Student: The target is an acyl carrier protein from Eubacteriales: MSMEKQFKELVSQYCQVSPDNLKGDSRFREDLDFSSLDFMSFLGELEDEFDIELQQERIVNIRTIDEALSMIQDLQEAS

The starting binder is a nanobody of 119 residues: EVQLVESGGGVVQPGGSLRLSCAASGSGHILVVMYWYRQAAGIERELIATIDIFGDINYVDSVKGRFTISRDNSENTMYLQMNSLRAEDTGLYYCAANTLRRGTPSLYWGQGTLVTVSS

Folding the sequences together gives this model.
Amino acid sequence: MSMEKQFKELVSQYCQVSPDNLKGDSRFREDLDFSSLDFMSFLGELEDEFDIELQQERIVNIRTIDEALSMIQDLQEAS
Amino acid sequence: EVQLVESGGGVVQPGGSLRLSCAASGSGHILVVMYWYRQAAGIERELIATIDIFGDINYVDSVKGRFTISRDNSENTMYLQMNSLRAEDTGLYYCAANTLRRGTPSLYWGQGTLVTVSS
């Protein structure tokens, strides 16, 4: 999955886990130790790289890699 | 742009309680970190509590154990429950938010709500 690989490479820029070791159930805060500032920067790059517009209502419910991937797919299909 | 509107300020006796609200409006913005500040007459504005998008909370020592910050994710509203109020808690209370919209971070401030603790 080129989208999944691209996403995991972006996530790995903000944590101490390589793209190959990111699991779908990895949690951004609890498992990957994202700070809120890092998460904000990550979300900004996510919007640019995937050409999507993130929504507060979705973001507050996203905890894991798979949830974020599902969100990206949903937002790209809706555009 | 985001608008932040504080409410719930008033006059209370020492030992009393107040609950402040900060309602955020503005389409397309993600509220990443929200803050409560206070300012007493003649001194600099003081950060007193934060809550972020992960639900992580921080307080300054002077309010720890007496004030509780919370956030209602579904309504974009932040609260500050203030218990065991003291005269030194008197001041204007402001909310602020770091937001993200289309890759651009911003910081917004409310206009403030007055809290007076008077015996």

How does it sit on the target?

Tutor: Numbering each chain sequentially, the binder's CDR1 lies against target Ser36, Met40, Leu54, Gln56 and Ile59. CDR2 covers the area around target Phe39 and forms a salt bridge with Arg29. CDR3 follows the target helix from Met40 to Glu47 and pairs with Glu53. All structures and outcomes here reflect a computational model's view, and none is a laboratory measurement.

Student: In CDR3, the backbone of binder Gly103 hydrogen-bonds to target Glu47. What does G103E do?

Tutor: It is predicted to weaken binding greatly. The glutamate finds no steady partner, and neighboring binder Arg102 loses its backbone bond to target Glu47, although binder Arg101 gains a salt bridge there. A negative charge probably sits badly near the target's acidic Glu47 and Asp48.

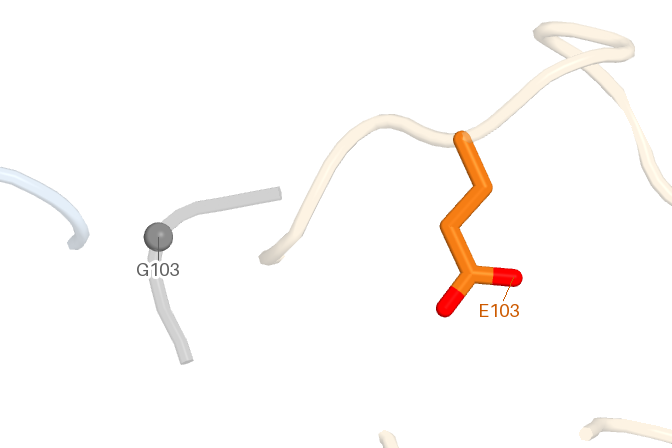
G103E, with the old binder laid onto the new pose, has the old side chain in gray and the new in orange, while target residues, blue in other close-ups, are too distant to draw. In every panel, a dashed line is a polar contact in that particular model; the text follows the consensus of the predictions, so the two can differ.

Student: Binder Ile30, in CDR1, rests against target Leu54 and Ile59. What about I30N?

Tutor: That variant is a far poorer predicted binder than the start, and it cannot be placed reliably on the target. Asparagine is similar in size but polar, so it likely fails to satisfy this hydrophobic patch.

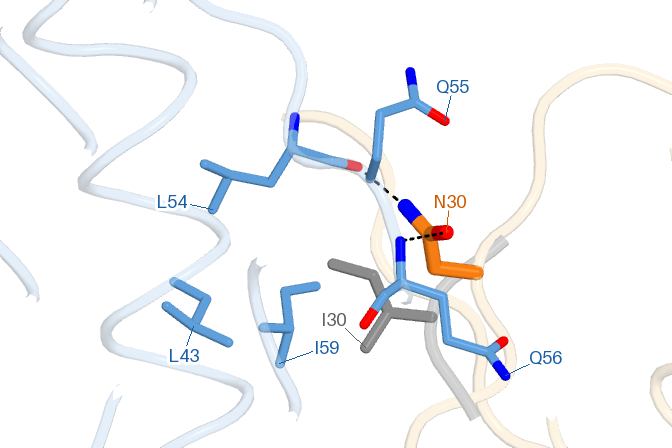
I30N is shown with target Leu43, Leu54, Gln55, Gln56 and Ile59.

Student: In CDR2, binder Phe54 touches target Arg29, Phe34, Ser36 and Phe39. How does F54S fare?

Tutor: It is predicted to diminish binding sharply, leaving the pose uncertain. A small polar serine presumably leaves vacant the space that the ring fills.

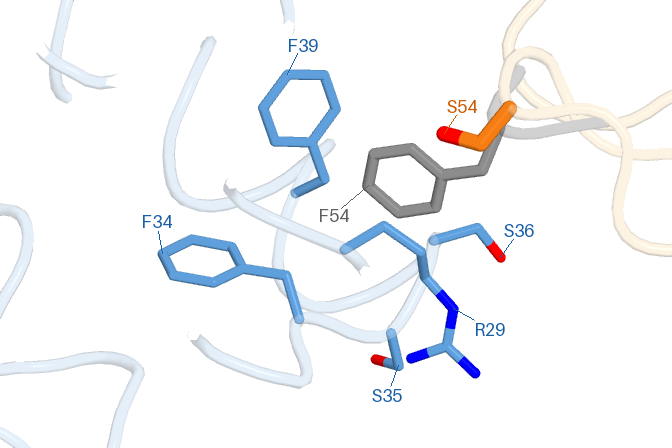
F54S is laid onto the earlier design's pose, beside target Arg29, Phe34, Ser35, Ser36 and Phe39.

Student: Back at binder Ile30, beside target Leu54 and Ile59, what happens with I30M?

Tutor: Predicted binding is much weaker than for the start. Methionine keeps both partners and adds target Gln55 and Gln56, but contacts shift elsewhere, with binder Phe54 losing target Phe34 and Ser36. Hydrophobicity alone seems insufficient here, and isoleucine's compact, branched shape may help seat the other loops.

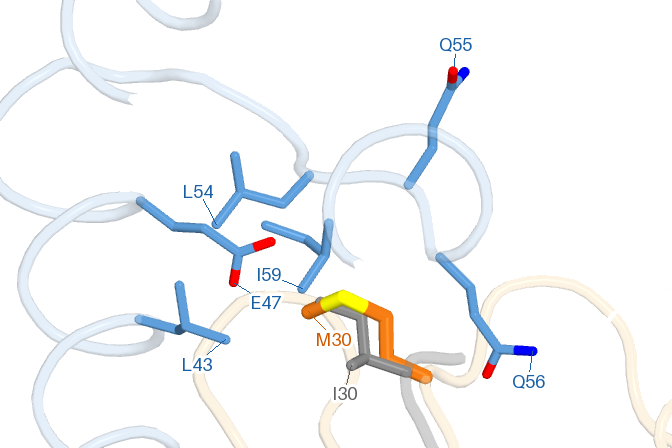
I30M appears among target Leu43, Glu47, Leu54, Gln55, Gln56 and Ile59.

Student: And F54V, replacing the binder's ring between target Arg29 and Phe39 with a branched side chain?

Tutor: This is a much poorer predicted binder, with no dependable pose, so the start remains the running best. Valine is hydrophobic but probably too short to span the surface that phenylalanine covers.

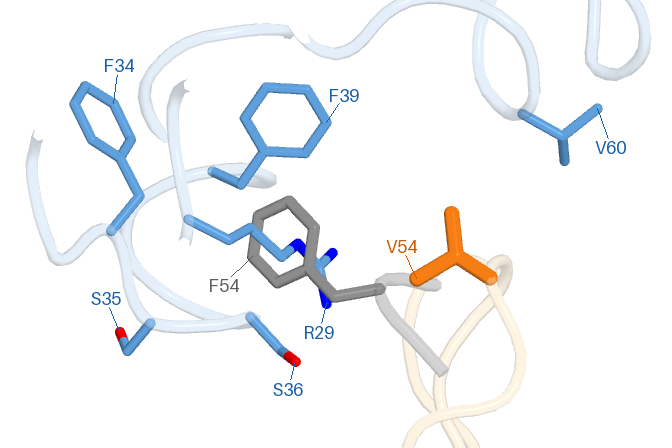
F54V is shown with target Arg29, Phe34, Ser35, Ser36, Phe39 and Val60.

Student: Binder Val32, in CDR1, contacts target Ser36 and Met40. What does V32I do?

Tutor: It is predicted to strengthen binding, and this variant becomes the running best. Isoleucine touches the same residues, so the contacts alone don't explain the gain. Its extra carbon may fill the space against the helix more snugly.

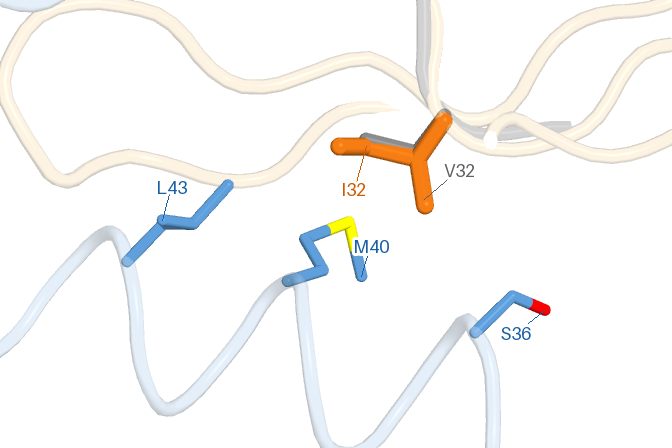
V32I appears beside target Ser36, Met40 and Leu43.

Student: With Ile32 in place, what about G103S, where the binder's glycine has its backbone bond to target Glu47?

Tutor: The change is predicted to boost binding and is carried forward. Serine keeps that bond, nestles against target Gly44, and adds hydrogen bonds to Glu47, Asp48 and the Gly44 backbone. Binder Asn76, in the framework, also gains a hydrogen bond to target Gln56. A small, uncharged hydrogen-bond donor plausibly suits this acidic stretch.

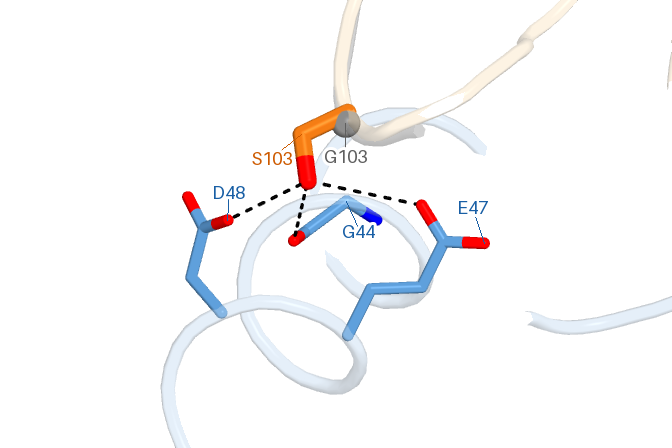
G103S is shown with target Gly44, Glu47 and Asp48.

Student: So binder Ser103 now bonds with target Gly44, Glu47 and Asp48. How does S103M compare?

Tutor: It is a poorer predicted binder than the running best. Methionine lies against target Gly44 and Asp48 and retains the backbone bond to Glu47, but serine's other hydrogen bonds disappear. A long nonpolar side chain seems less suited to this polar spot.

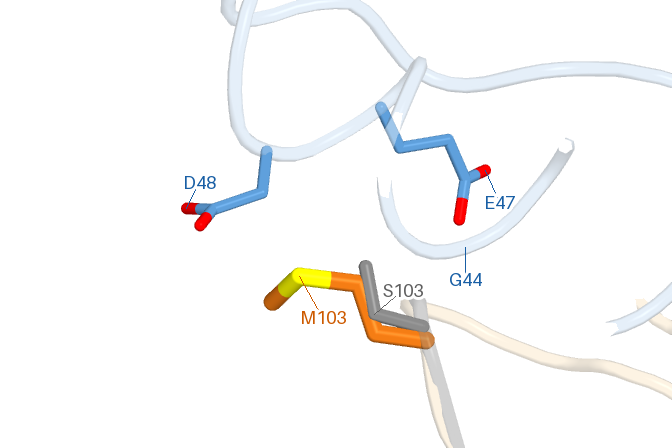
S103M appears alongside target Gly44, Glu47 and Asp48.

Student: Binder Asn98, in CDR3, only grazes target Leu37. What comes of N98L?

Tutor: It gives a better predicted binder, the new running best. Leucine joins the binder residues gathered around target Met40, while binder Phe54 picks up target Phe28 and Ser35. The likely benefit is that a little-used polar side chain becomes hydrophobic cover for the methionine.

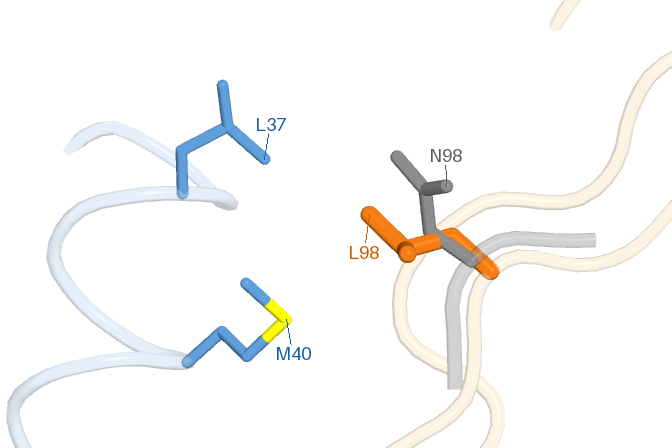
N98L is shown with target Leu37 and Met40.

Student: Suppose S103G now restores the binder's glycine, in place of the serine bonded to target Gly44, Glu47 and Asp48?

Tutor: Predicted binding is about the same, and the running best keeps serine. Glycine only brushes target Gly44 and Glu47, so the contacts don't account for the tie. Perhaps serine's bonds matter less once binder Leu98 is present. Across the variants at this position, being small and uncharged looks like the steadier requirement.

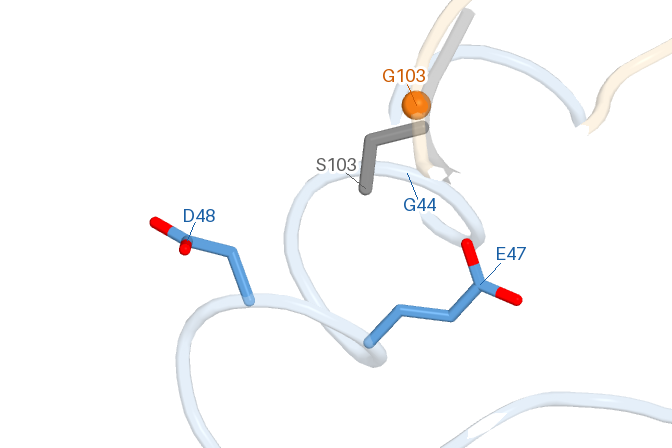
S103G appears with target Gly44, Glu47 and Asp48.

Student: Binder Pro105, further along CDR3, also touches target Met40. What about P105L?

Tutor: It is predicted to weaken binding substantially. Leucine still reaches target Met40, but binder Leu98 no longer does, and binder Ser103 loses its packing against target Gly44 and a hydrogen bond to Glu47. Proline's rigid ring probably holds the loop in a shape that positions its neighbors.

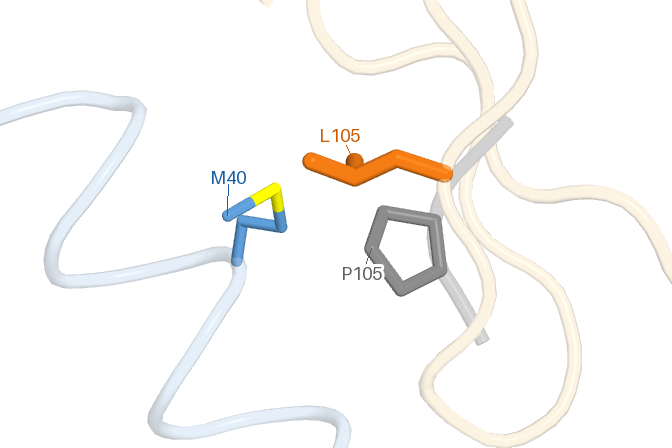
P105L is shown next to target Met40.

Student: In CDR1, binder Leu31 leans on target Gln56 and bonds to it through the backbone. What does L31W do?

Tutor: It leaves predicted binding essentially unchanged, so leucine stays. Tryptophan makes the same contacts, though some elsewhere drop away, including the salt bridge from binder Arg102 to target Glu53. A backbone bond needs no particular side chain, which may explain why the bulk is tolerated.

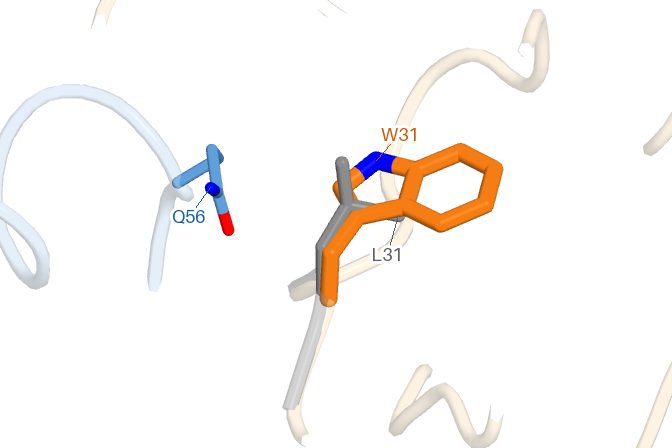
L31W appears beside target Gln56.

Student: Binder Ile53, in CDR2, lies against target Phe39 and Ile59. How does I53P turn out?

Tutor: It is a far poorer predicted binder than the running best. Proline keeps target Phe39 and gains a backbone bond to Arg63, but loses Ile59. Binder Ile32 and Asp52 both come away from target Ser36. Proline likely offers too little reach and bends the loop unfavorably.

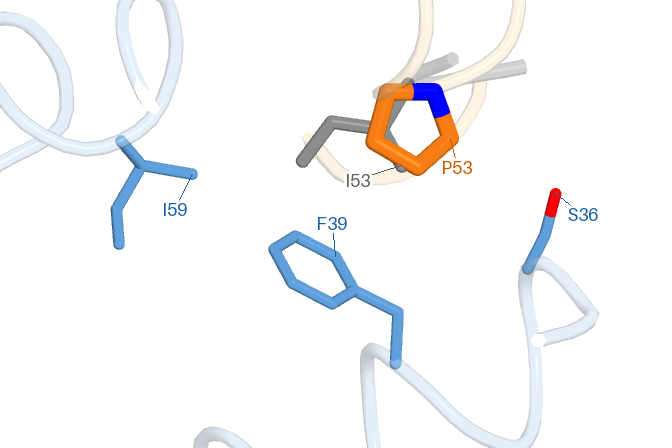
I53P is shown with target Ser36, Phe39 and Ile59.

Student: Binder Phe54 now touches target Phe28, Arg29, Phe34, Ser35, Ser36 and Phe39. What if F54Y adds a hydroxyl?

Tutor: That is predicted to diminish binding. Tyrosine keeps most of those contacts and hydrogen-bonds to the backbone of target Phe34, but loses Phe28, while binder Ile53 loses target Ile59. The drop is milder than with serine or valine, suggesting that the ring matters and that making room for the hydroxyl disturbs its fit.

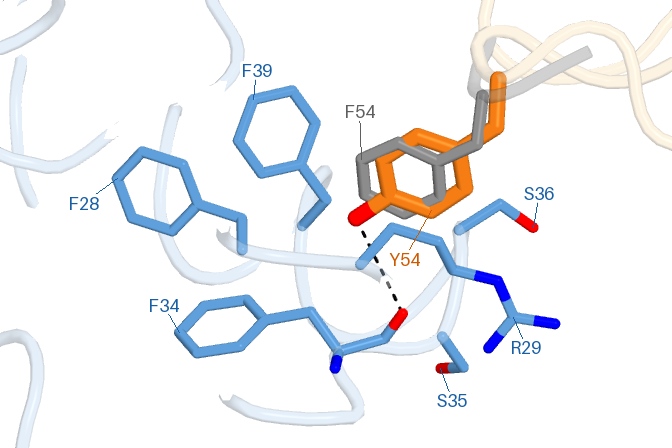
F54Y appears among target Phe28, Arg29, Phe34, Ser35, Ser36 and Phe39.

Student: Binder Ile32 sits against target Ser36 and Met40. What is the effect of I32E?

Tutor: Binding is predicted to weaken greatly. Glutamate keeps target Met40 but loses Ser36, and the binder's CDR3 gives up its salt bridge to target Glu53 and a backbone bond to Glu47. New contacts elsewhere don't compensate. Burying a charge beside methionine is probably costly.

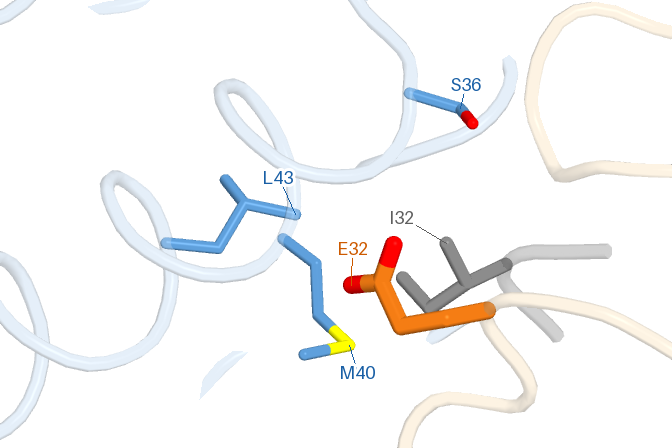
I32E is shown with target Ser36, Met40 and Leu43.

Student: And I32T, at that same binder position against target Ser36 and Met40?

Tutor: It too is a much poorer predicted binder. Threonine holds on to target Met40 but not Ser36, and binder Phe54 loses target Phe28. Threonine branches like isoleucine but is shorter and polar, so the site appears to need nonpolar bulk.

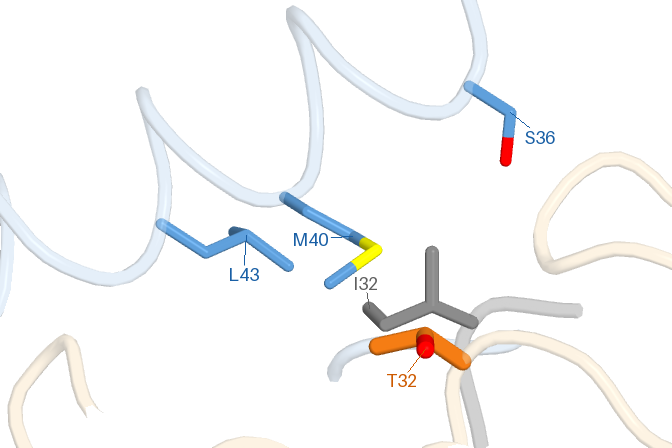
I32T appears next to target Ser36, Met40 and Leu43.

Student: Which design is best overall?

Tutor: The one carrying V32I, G103S and N98L, a far better predicted binder than the start, with a confidently modelled interface. Its sequence is: EVQLVESGGGVVQPGGSLRLSCAASGSGHILIVMYWYRQAAGIERELIATIDIFGDINYVDSVKGRFTISRDNSENTMYLQMNSLRAEDTGLYYCAALTLRRSTPSLYWGQGTLVTVSS

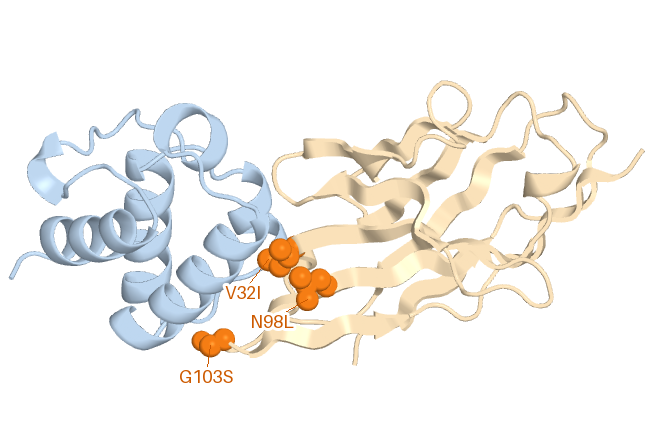
The whole final complex shows the target in pale blue and the binder in pale orange, with side chains that differ from the start as orange spheres.

Student: What does this target want from a binder?

Tutor: The predictions favor closely fitted hydrophobic side chains. On the binder, that means branched Ile30 against target Leu54 and Ile59, Ile53 across target Phe39 and Ile59, and the plain aromatic ring of Phe54 among target Phe28, Phe34 and Phe39. Target Met40 is best surrounded by binder Ile32 and Leu98, with Pro105 apparently shaping CDR3.

Near the target's acidic Glu47 and Asp48, the predictions favor a small, uncharged serine or glycine at binder position 103. Binder position 31 accepts either leucine or tryptophan. The salt bridges from binder Asp56 and Arg102 and the packing of binder Leu100 are present, but no variant changes those residues, so their worth is unknown.

The predictions argue against polar replacements at binder positions 30, 32 and 54, methionine at 30, a smaller side chain at 54, and glutamate or methionine at 103. They also disfavor adding proline at 53 or trading it for leucine at 105. A change that gains contacts locally can still cost others across the interface, so judge it by how all the loops sit.